# Nanobody variants against a Bacteroidota toxin

The target was a toxin from Bacteroidota.

Target sequence: MSKYIILNSANKDLNEIWEYTFNKWSIAQADKYYNSLIDCIQKLADNPKVGKNYDKVEPKLLGFKFGRHIIFYESIENSTIEINRILHESMDLKNRLKK

Starting nanobody, numbered sequentially along the chain: EVQLLESGGGEVQPGGSLRLSCAASGFTDDILLMSWYRQAPGKQREWVSTIYVNGKTYYAESVKGRFTISRDNAKNTLYLQMSSLRAEDTAVYYCAAVLPGKGMVLLDDEGSYDYWGQGTLVTVKP

Predicted starting complex, target first:
């Protein structure tokens, strides 16, 4: 299993997703979706090439759709990825991915 | 034996500058990333800045524009150039490192780091 780095911004995104799911459904559903996102991130770390190229938004940026969210990441080296953001697919991606 | 050793702390006037160093020794693998943390009296240790092996850098909002992290790979030494220092920057500054391998890394979570230095004190005087 490969290492992955979750940026502070992406960790904030994860917490907001958990809180939204908790408020709408339950603790059990929030934990389940959160763990599914983490499992997906680990799979992306193990095989980074499955993501779509988002170079038009940001150089070297990759994206992978999971549920209603897109996991944005980039490769640091062959065995390590950095998770930049986890955004709802309906969001204004260009403004949200800006520095 | 793996060691991180900070130096360069001291007393400085507000608005002044200081450069911290962290010498890394005994590492047999490349270091994936290195970070500076700081702990003010009576406060929790907080993340300040990170530099990745590929040179990419990140900063806590409170230090952006004032602090610069850099790394000399030939000397295996991490630096923190601090400028426009304020009283709230008074703290013990720690160097920390993450090695390649398995697992999740959160830059602002102390549990993500494999090695820590002993700290160097920075005091910004009134």
């Amino acid at each position: 299993m490969s290492k992955y780095i979750i940026l502070n911004s992406a960790n904030k995104d994860l917490n907001e997703i958990w809180e939204y799911t908790f408020n709408k459904w339950s603790i059990a559903q929030a934990d389940k979706y959160y763990n599914s996102l983490i499992d997906c991130i680990q799979k992306l770390a193990d095989n980074p090439k499955v993501g779509k190229n988002y170079d038009k938004v940001e150089p070297k940026l990759l994206g992978f759709k999971f549920g209603r969210h897109i996991i944005f990441y980039e490769s640091i080296e062959n065995s390590t990825i950095e998770i930049n953001r986890i955004l709802h697919e309906s969001m204004d991606l260009k403004n949200r991915l800006k520095k | 034996e793996v060691q991180l050793l900070e130096s360069g702390g001291g007393e400085v006037q507000p608005g002044g500058s200081l450069r911290l160093s962290c010498a890394a020794s005994g590492f047999t693998d490349d270091i994936l990333l290195m970070s500076w943390y700081r702990q003010a009296p009576g406060k929790q240790r907080e993340w300040v800045s990170t530099i990745y092996v590929n040179g990419k850098t990140y900063y806590a909002e409170s230090v952006k524009g004032r602090f610069t992290i850099s790394r000399d790979n030939a000397k295996n030494t991490l630096y923190l150039q601090m400028s426009s220092l304020r009283a709230e920057d008074t703290a013990v500054y720690y160097c920390a490192a993450v090695l390649p391998g398995k697992g999740m890394v959160l830059l602002d979570d102390e549990g993500s780091y494999d090695y820590w230095g002993q700290g160097t004190l920075v005091t910004v005087k009134p």

All structures and changes in binding described here were predicted, not measured.

## CDR1, CDR2 and CDR3 on the toxin's strands

The first step, Leu32Arg+Tyr52His, ranked far worse than the starting design, which remained the incumbent. In CDR1, Leu32 had rested against the toxin's Lys3 and Thr80, while Tyr52 in CDR2 covered its Ile5, Ile76 and Glu82. The variant could not be placed reliably. An arginine beside a lysine may have been repelled, and histidine offered the isoleucines less nonpolar surface.

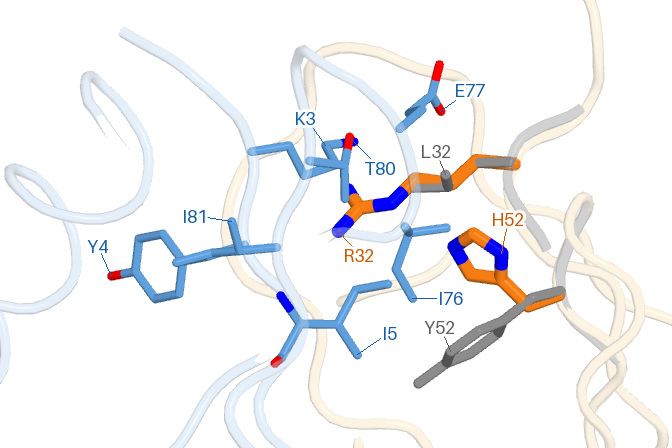
Leu32Arg+Tyr52His is overlaid on the earlier pose, with old side chains gray, new ones orange, and toxin residues including Lys3, Ile5, Ile76 and Thr80 blue. Dashes in these pictures mark polar contacts in a single prediction; the text counts only contacts that most of the models share.

With Lys56Ala+Val105Phe, predicted binding was greatly reduced, and no dependable complex emerged. CDR2's Lys56 had formed salt bridges with toxin Glu74 and Glu82, which alanine cannot do. CDR3's Val105 had lain against toxin Lys3 and Ile5 while its backbone paired with Tyr4 and Ile6, so a bulky ring there may have pushed the main chains apart.

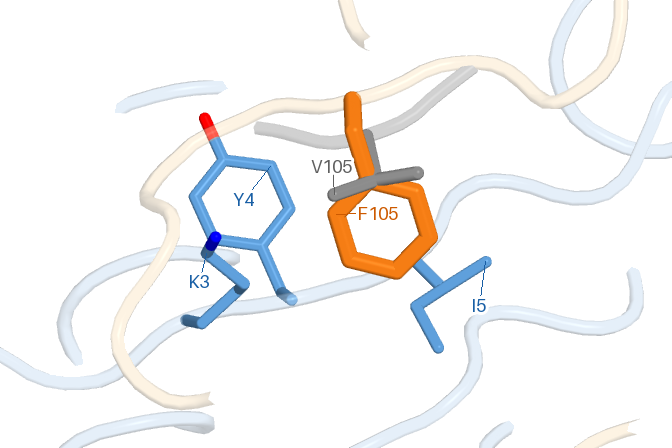
Val105Phe is superimposed on the earlier pose beside toxin Lys3, Tyr4 and Ile5.

Leu32Asp+Tyr58Phe was also much less likely to bind, by the model, and its orientation was uncertain. Aspartate put a charge where leucine had provided packing. In CDR2, Tyr58 had touched toxin Leu7 and hydrogen-bonded to Glu82, and phenylalanine lacked the hydroxyl for such a bond. Either change could have been responsible.

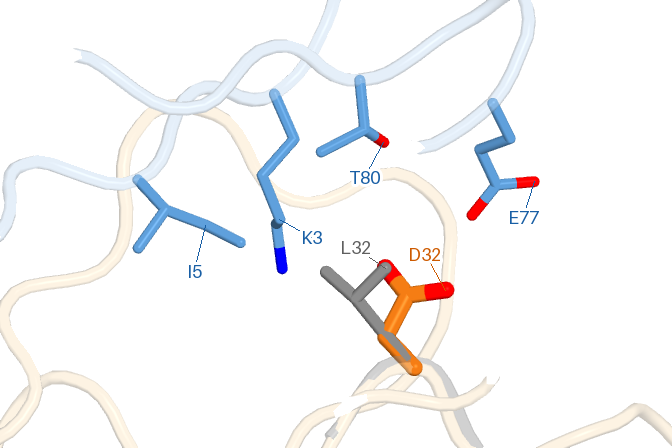
Leu32Asp is laid onto the earlier pose near toxin Lys3, Ile5, Glu77 and Thr80.

Leu99Thr+Leu106Met, both in CDR3, outperformed the start in silico and became the incumbent. Thr99 kept the backbone hydrogen bond to toxin Lys3, while Met106 stayed on toxin Asn11 but gave up leucine's contact with Ile6. The gains lay elsewhere in the loop, where Asp108 hydrogen-bonded to toxin Asn8 and Asp114 formed a salt bridge with toxin Lys3. CDR3 may have settled more favorably, though neither replacement could be credited alone.

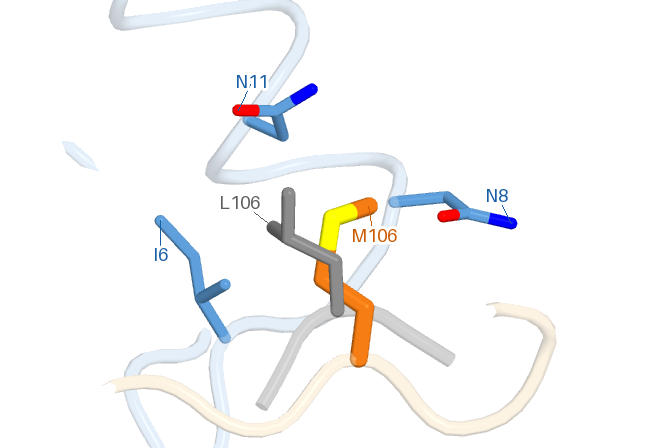
Leu106Met is shown with toxin Ile6, Asn8 and Asn11.

## Around toxin Glu82 and Lys3

Made on this new background, Tyr52Lys+Gly103Pro had far lower predicted affinity and gave no trustworthy structure. The incumbent's Tyr52 both covered toxin Ile5 and Ile76 and hydrogen-bonded to Glu82; lysine might suit the acid but would replace the ring poorly. CDR3's Gly103 had paired with the backbone of toxin Tyr4, an arrangement that proline, rigid and without an amide hydrogen, could disrupt.

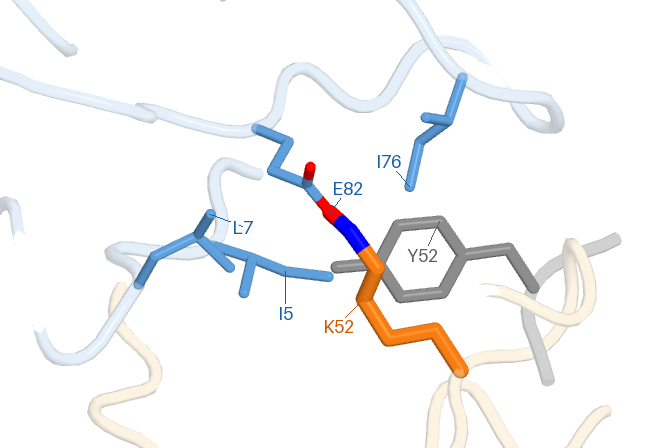
Tyr52Lys appears among toxin Ile5, Leu7, Ile76 and Glu82.

Tyr52Phe+Gly101Asn underperformed the incumbent by a wide margin in silico, leaving the binding mode unresolved. The ring at nanobody position 52 survived this time, but without a hydroxyl to offer toxin Glu82. In CDR3, Gly101 had bonded to the main chain of toxin Lys3, perhaps using a shape or closeness that a side chain would hinder.

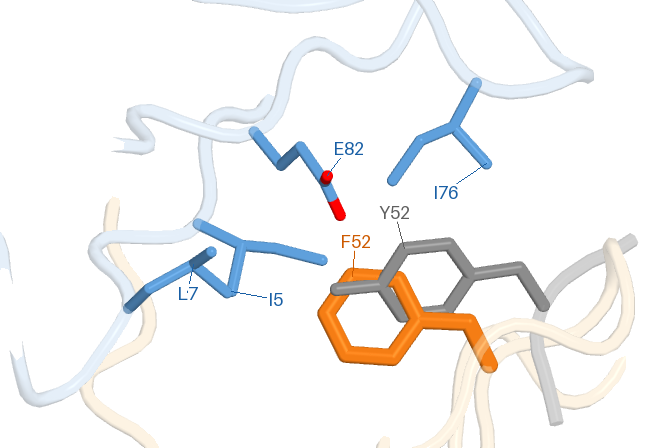
Tyr52Phe is drawn beside toxin Ile5, Leu7, Ile76 and Glu82.

The next step, Lys56Arg+Asp114Glu, ranked far worse. Arg56 still bridged to toxin Glu74 and Glu82, Glu114 still paired with toxin Lys3, and the nanobody's Leu32 even regained its contact with toxin Thr80. The contacts did not explain the drop, but conserving charge was evidently not enough.

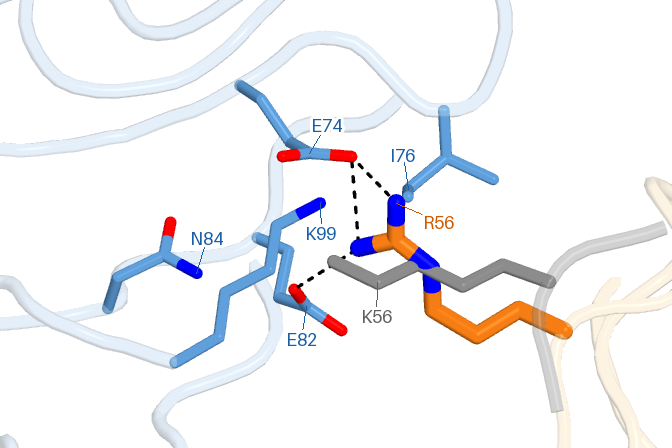
Lys56Arg is shown with toxin Glu74, Ile76, Glu82 and Asn84.

Predicted binding was sharply reduced by Thr99Ala+Ser112Pro, for which no reliable complex was obtained. In CDR3, Thr99 had made a backbone hydrogen bond to toxin Lys3, which alanine could in principle keep, and Ser112 had only grazed that lysine. A change in loop shape, from the proline or the loss of threonine's branched side chain, seemed more plausible than a lost side-chain contact.

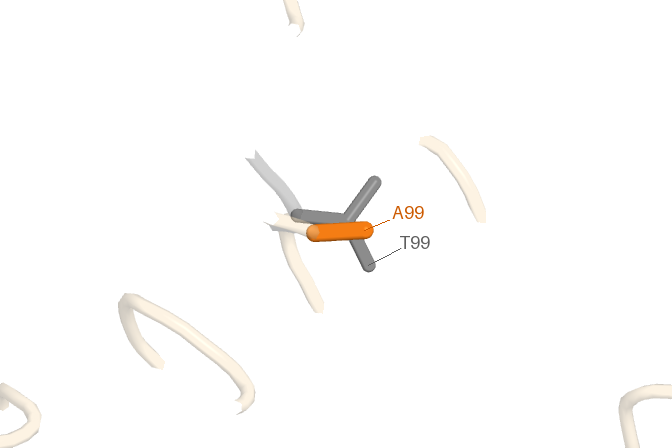
Thr99Ala is overlaid on the earlier pose, with no toxin residue near enough to draw.

## The margins of CDR2 and CDR3

Asn54Trp+Pro100Glu made the nanobody far less likely to bind, by the model, and left its placement in doubt. CDR2's Asn54 had leaned on toxin Ile76, where tryptophan may have been too large. CDR3's Pro100 had scarcely reached toxin Lys3, but its rigidity could have helped position the hydrogen-bonding residues on either side.

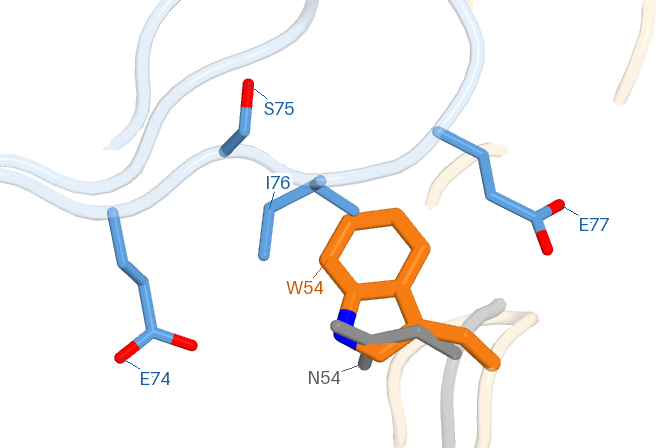
Asn54Trp is set on the earlier pose next to toxin Glu74, Ser75, Ile76 and Glu77.

Val53Ile+Met106Gln left predicted binding essentially unchanged, and the incumbent stayed. In CDR2, Ile53 met toxin Glu77 as valine had. Gln106 only brushed toxin Ile6 and Asn11, and the nanobody's Leu32 slipped off toxin Lys3. Unless the replacements offset each other, close packing by residue 106 against the helix bearing Asn11 mattered little.

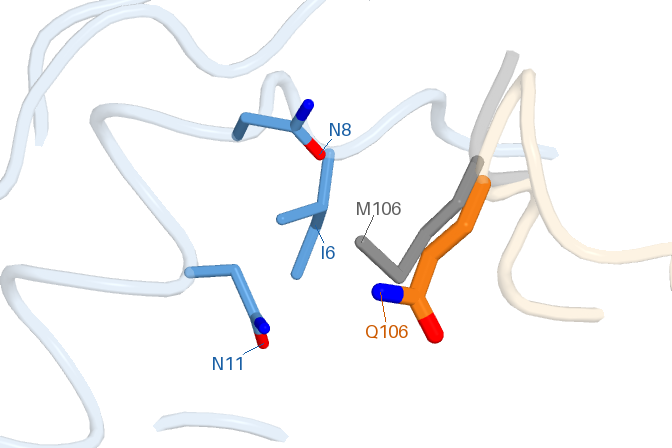
Met106Gln is seen with toxin Ile6, Asn8 and Asn11.

For Val98Trp+Ser112Tyr, predicted affinity was much lower, with no well-defined complex. Both CDR3 positions had bordered toxin Lys3, Val98 closely and Ser112 marginally. Large aromatic groups there may have crowded the lysine and disturbed its salt bridge to the nanobody's Asp114.

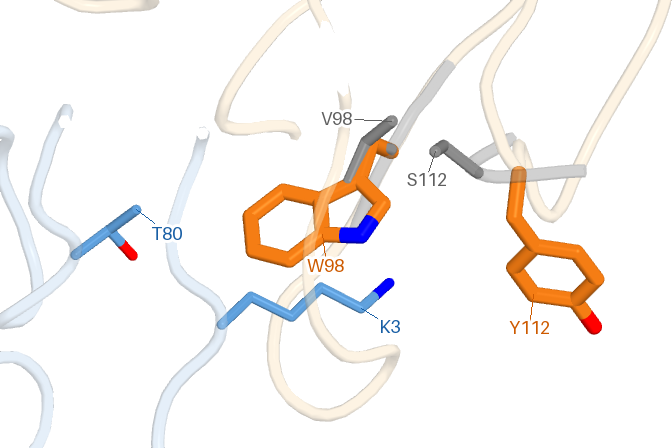
Val98Trp+Ser112Tyr is superimposed on the earlier pose near toxin Lys3 and Thr80.

Tyr58Glu+Gly101Ser likewise ranked far worse and could not be positioned with confidence. Glutamate removed the ring that had lain on toxin Leu7 and put a negative charge where tyrosine had bonded to toxin Glu82, probably causing repulsion. Serine, though small, may also have disturbed the backbone pairing with toxin Lys3.

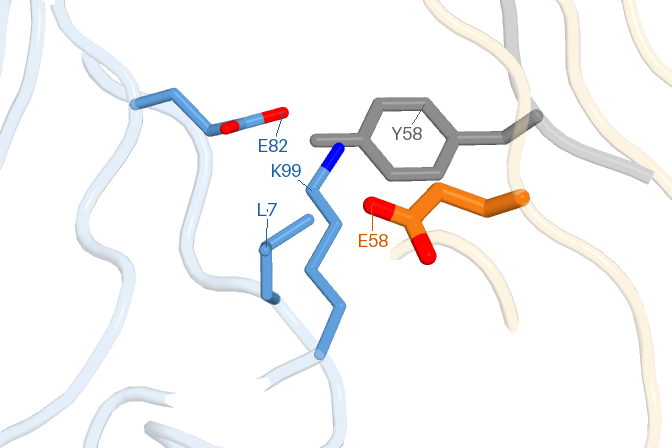
Tyr58Glu is shown with the toxin's Leu7, Glu82 and Lys99.

## CDR1 and CDR2 along toxin Glu74 to Glu82

Asp30Arg+Val53Ile improved predicted binding, and both replacements were carried forward. CDR1's Asp30 had made no lasting contact, whereas Arg30 lay along toxin Glu77, formed a salt bridge with it and hydrogen-bonded to Ser79 in the adjoining loop. The nanobody's Leu32 shifted from toxin Lys3 to Glu77 and Thr80, and its Gly101 gained a backbone bond to toxin Ser2. Ile53 only skimmed toxin Ile76 and had brought no net gain alongside Gln106. Arginine's reach and complementary charge were therefore the likelier cause, although it was never tested alone.

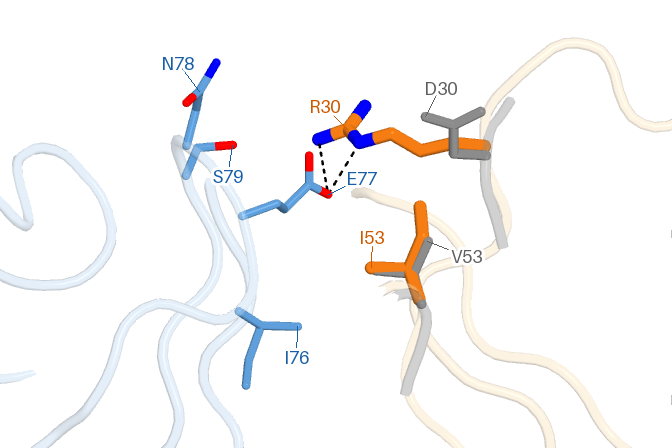
Asp30Arg+Val53Ile appears beside toxin Ile76, Glu77, Asn78 and Ser79.

Against this incumbent, Arg30Ser+Lys56Arg underperformed in silico. Ser30 kept none of the arginine's contacts, and neighboring Leu32 lost touch with toxin Glu77, while Arg56 again preserved the bridges to toxin Glu74 and Glu82. This fitted a useful role for Arg30, but Lys56Arg had been part of an earlier losing pair and may have contributed.

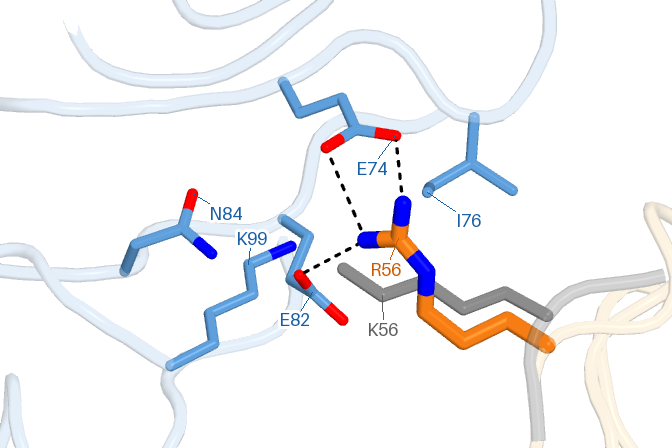
Lys56Arg is drawn among toxin Glu74, Ile76, Glu82 and Asn84.

## The toxin's acidic patch and N-terminal segment

Tyr58Lys+Met104Leu had much lower predicted affinity than the incumbent. Lys58 made a salt bridge with toxin Glu82 but lost tyrosine's packing on that residue and Leu7. CDR3's Leu104 covered toxin Tyr4 and Ile6, as methionine had. Elsewhere, the nanobody's Leu32 left toxin Thr80, and its Gly101 and Gly103 lost their hydrogen bonds to toxin Ser2 and Gln42, respectively. The new charge pair apparently could not make up for this wider loosening.

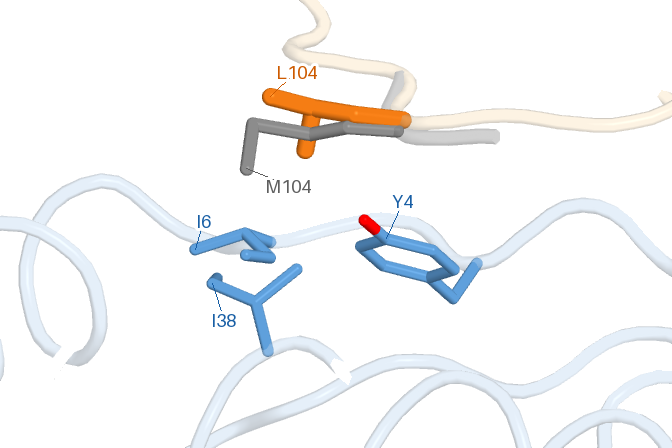
Met104Leu is shown against toxin Tyr4, Ile6 and Ile38.

By the model, Lys56Tyr+Gly101Ile was far less likely to bind, and no convincing arrangement was found. Tyrosine had no positive charge for toxin Glu74 and Glu82. Branched isoleucine may also have restricted the CDR3 backbone where glycine had paired with toxin Ser2 and Lys3.

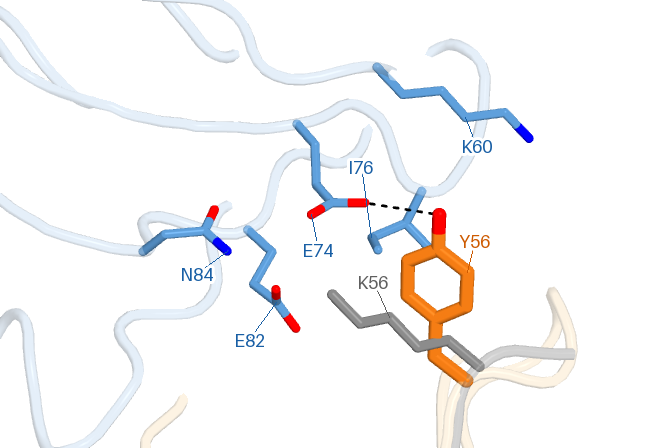
Lys56Tyr is seen near toxin Lys60, Glu74, Ile76, Glu82 and Asn84.

Gly101Tyr+Lys102Ser ranked far worse than the incumbent. Tyr101 retained a backbone hydrogen bond to toxin Lys3 but none to Ser2, and Ser102 reached toxin Met1 but no longer Gln42. Although the nanobody's Leu32 returned to toxin Lys3, its Asp114 lost the salt bridge to that lysine and its Gly103 the bond to toxin Gln42. The pattern suggested a disturbance spreading through CDR3.

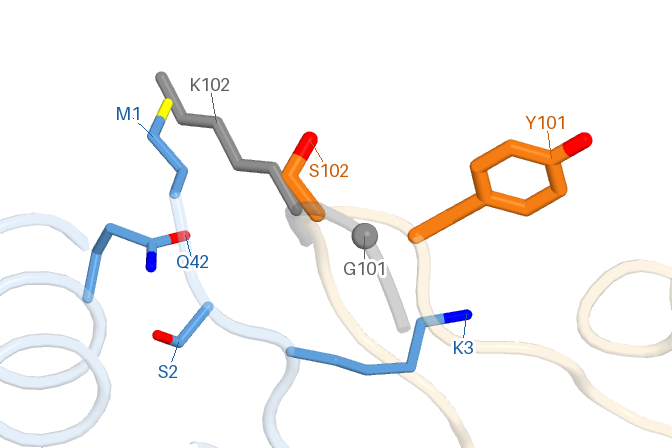
Gly101Tyr+Lys102Ser is drawn with toxin Met1, Ser2, Lys3 and Gln42.

## The whole interface

The best design carried Asp30Arg+Val53Ile+Leu99Thr+Leu106Met. It ranked far better than the start, and its interface was predicted with confidence.

Final sequence: EVQLLESGGGEVQPGGSLRLSCAASGFTDRILLMSWYRQAPGKQREWVSTIYINGKTYYAESVKGRFTISRDNAKNTLYLQMSSLRAEDTAVYYCAAVTPGKGMVMLDDEGSYDYWGQGTLVTVKP

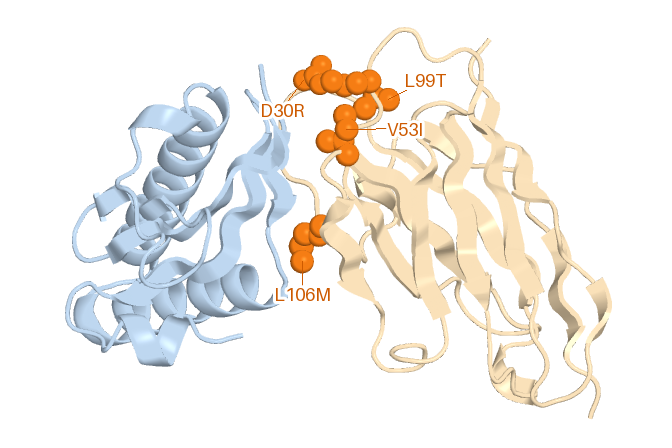
The final complex shows the toxin in pale blue and the nanobody in pale orange, with side chains that differ from the start as orange spheres.

Because replacements came in pairs, the preferences at single positions remained inferences. The predictions favored a CDR3 paired backbone to backbone with the toxin's N-terminal segment through Gly101, Gly103 and Val105, with nonpolar Met104, Val105 and Leu107 covering toxin Tyr4, Ile5 and Ile6. Compact Val98 and Thr99 and acidic Asp114 suited the surroundings of toxin Lys3, while Asp108 supplied a polar partner for toxin Asn8.

In CDR2, they favored tyrosines at 52 and 58, each combining a ring for packing with a hydrogen bond to toxin Glu82, and lysine at 56 for toxin Glu74 and Glu82. In CDR1, they favored a long, positive side chain at 30 facing toxin Glu77, with leucine at 32. Nanobody positions 53 and 106 appeared more tolerant.

The predictions disfavored variants that replaced the CDR3 glycines or CDR2 tyrosines, put a charge at 32, introduced proline into CDR3, or brought large aromatics to 54, 98, 105 or 112. Even when salt bridges were kept or added, they preferred lysine at 56 and the tyrosine beside it at 58, together with intact backbone pairing.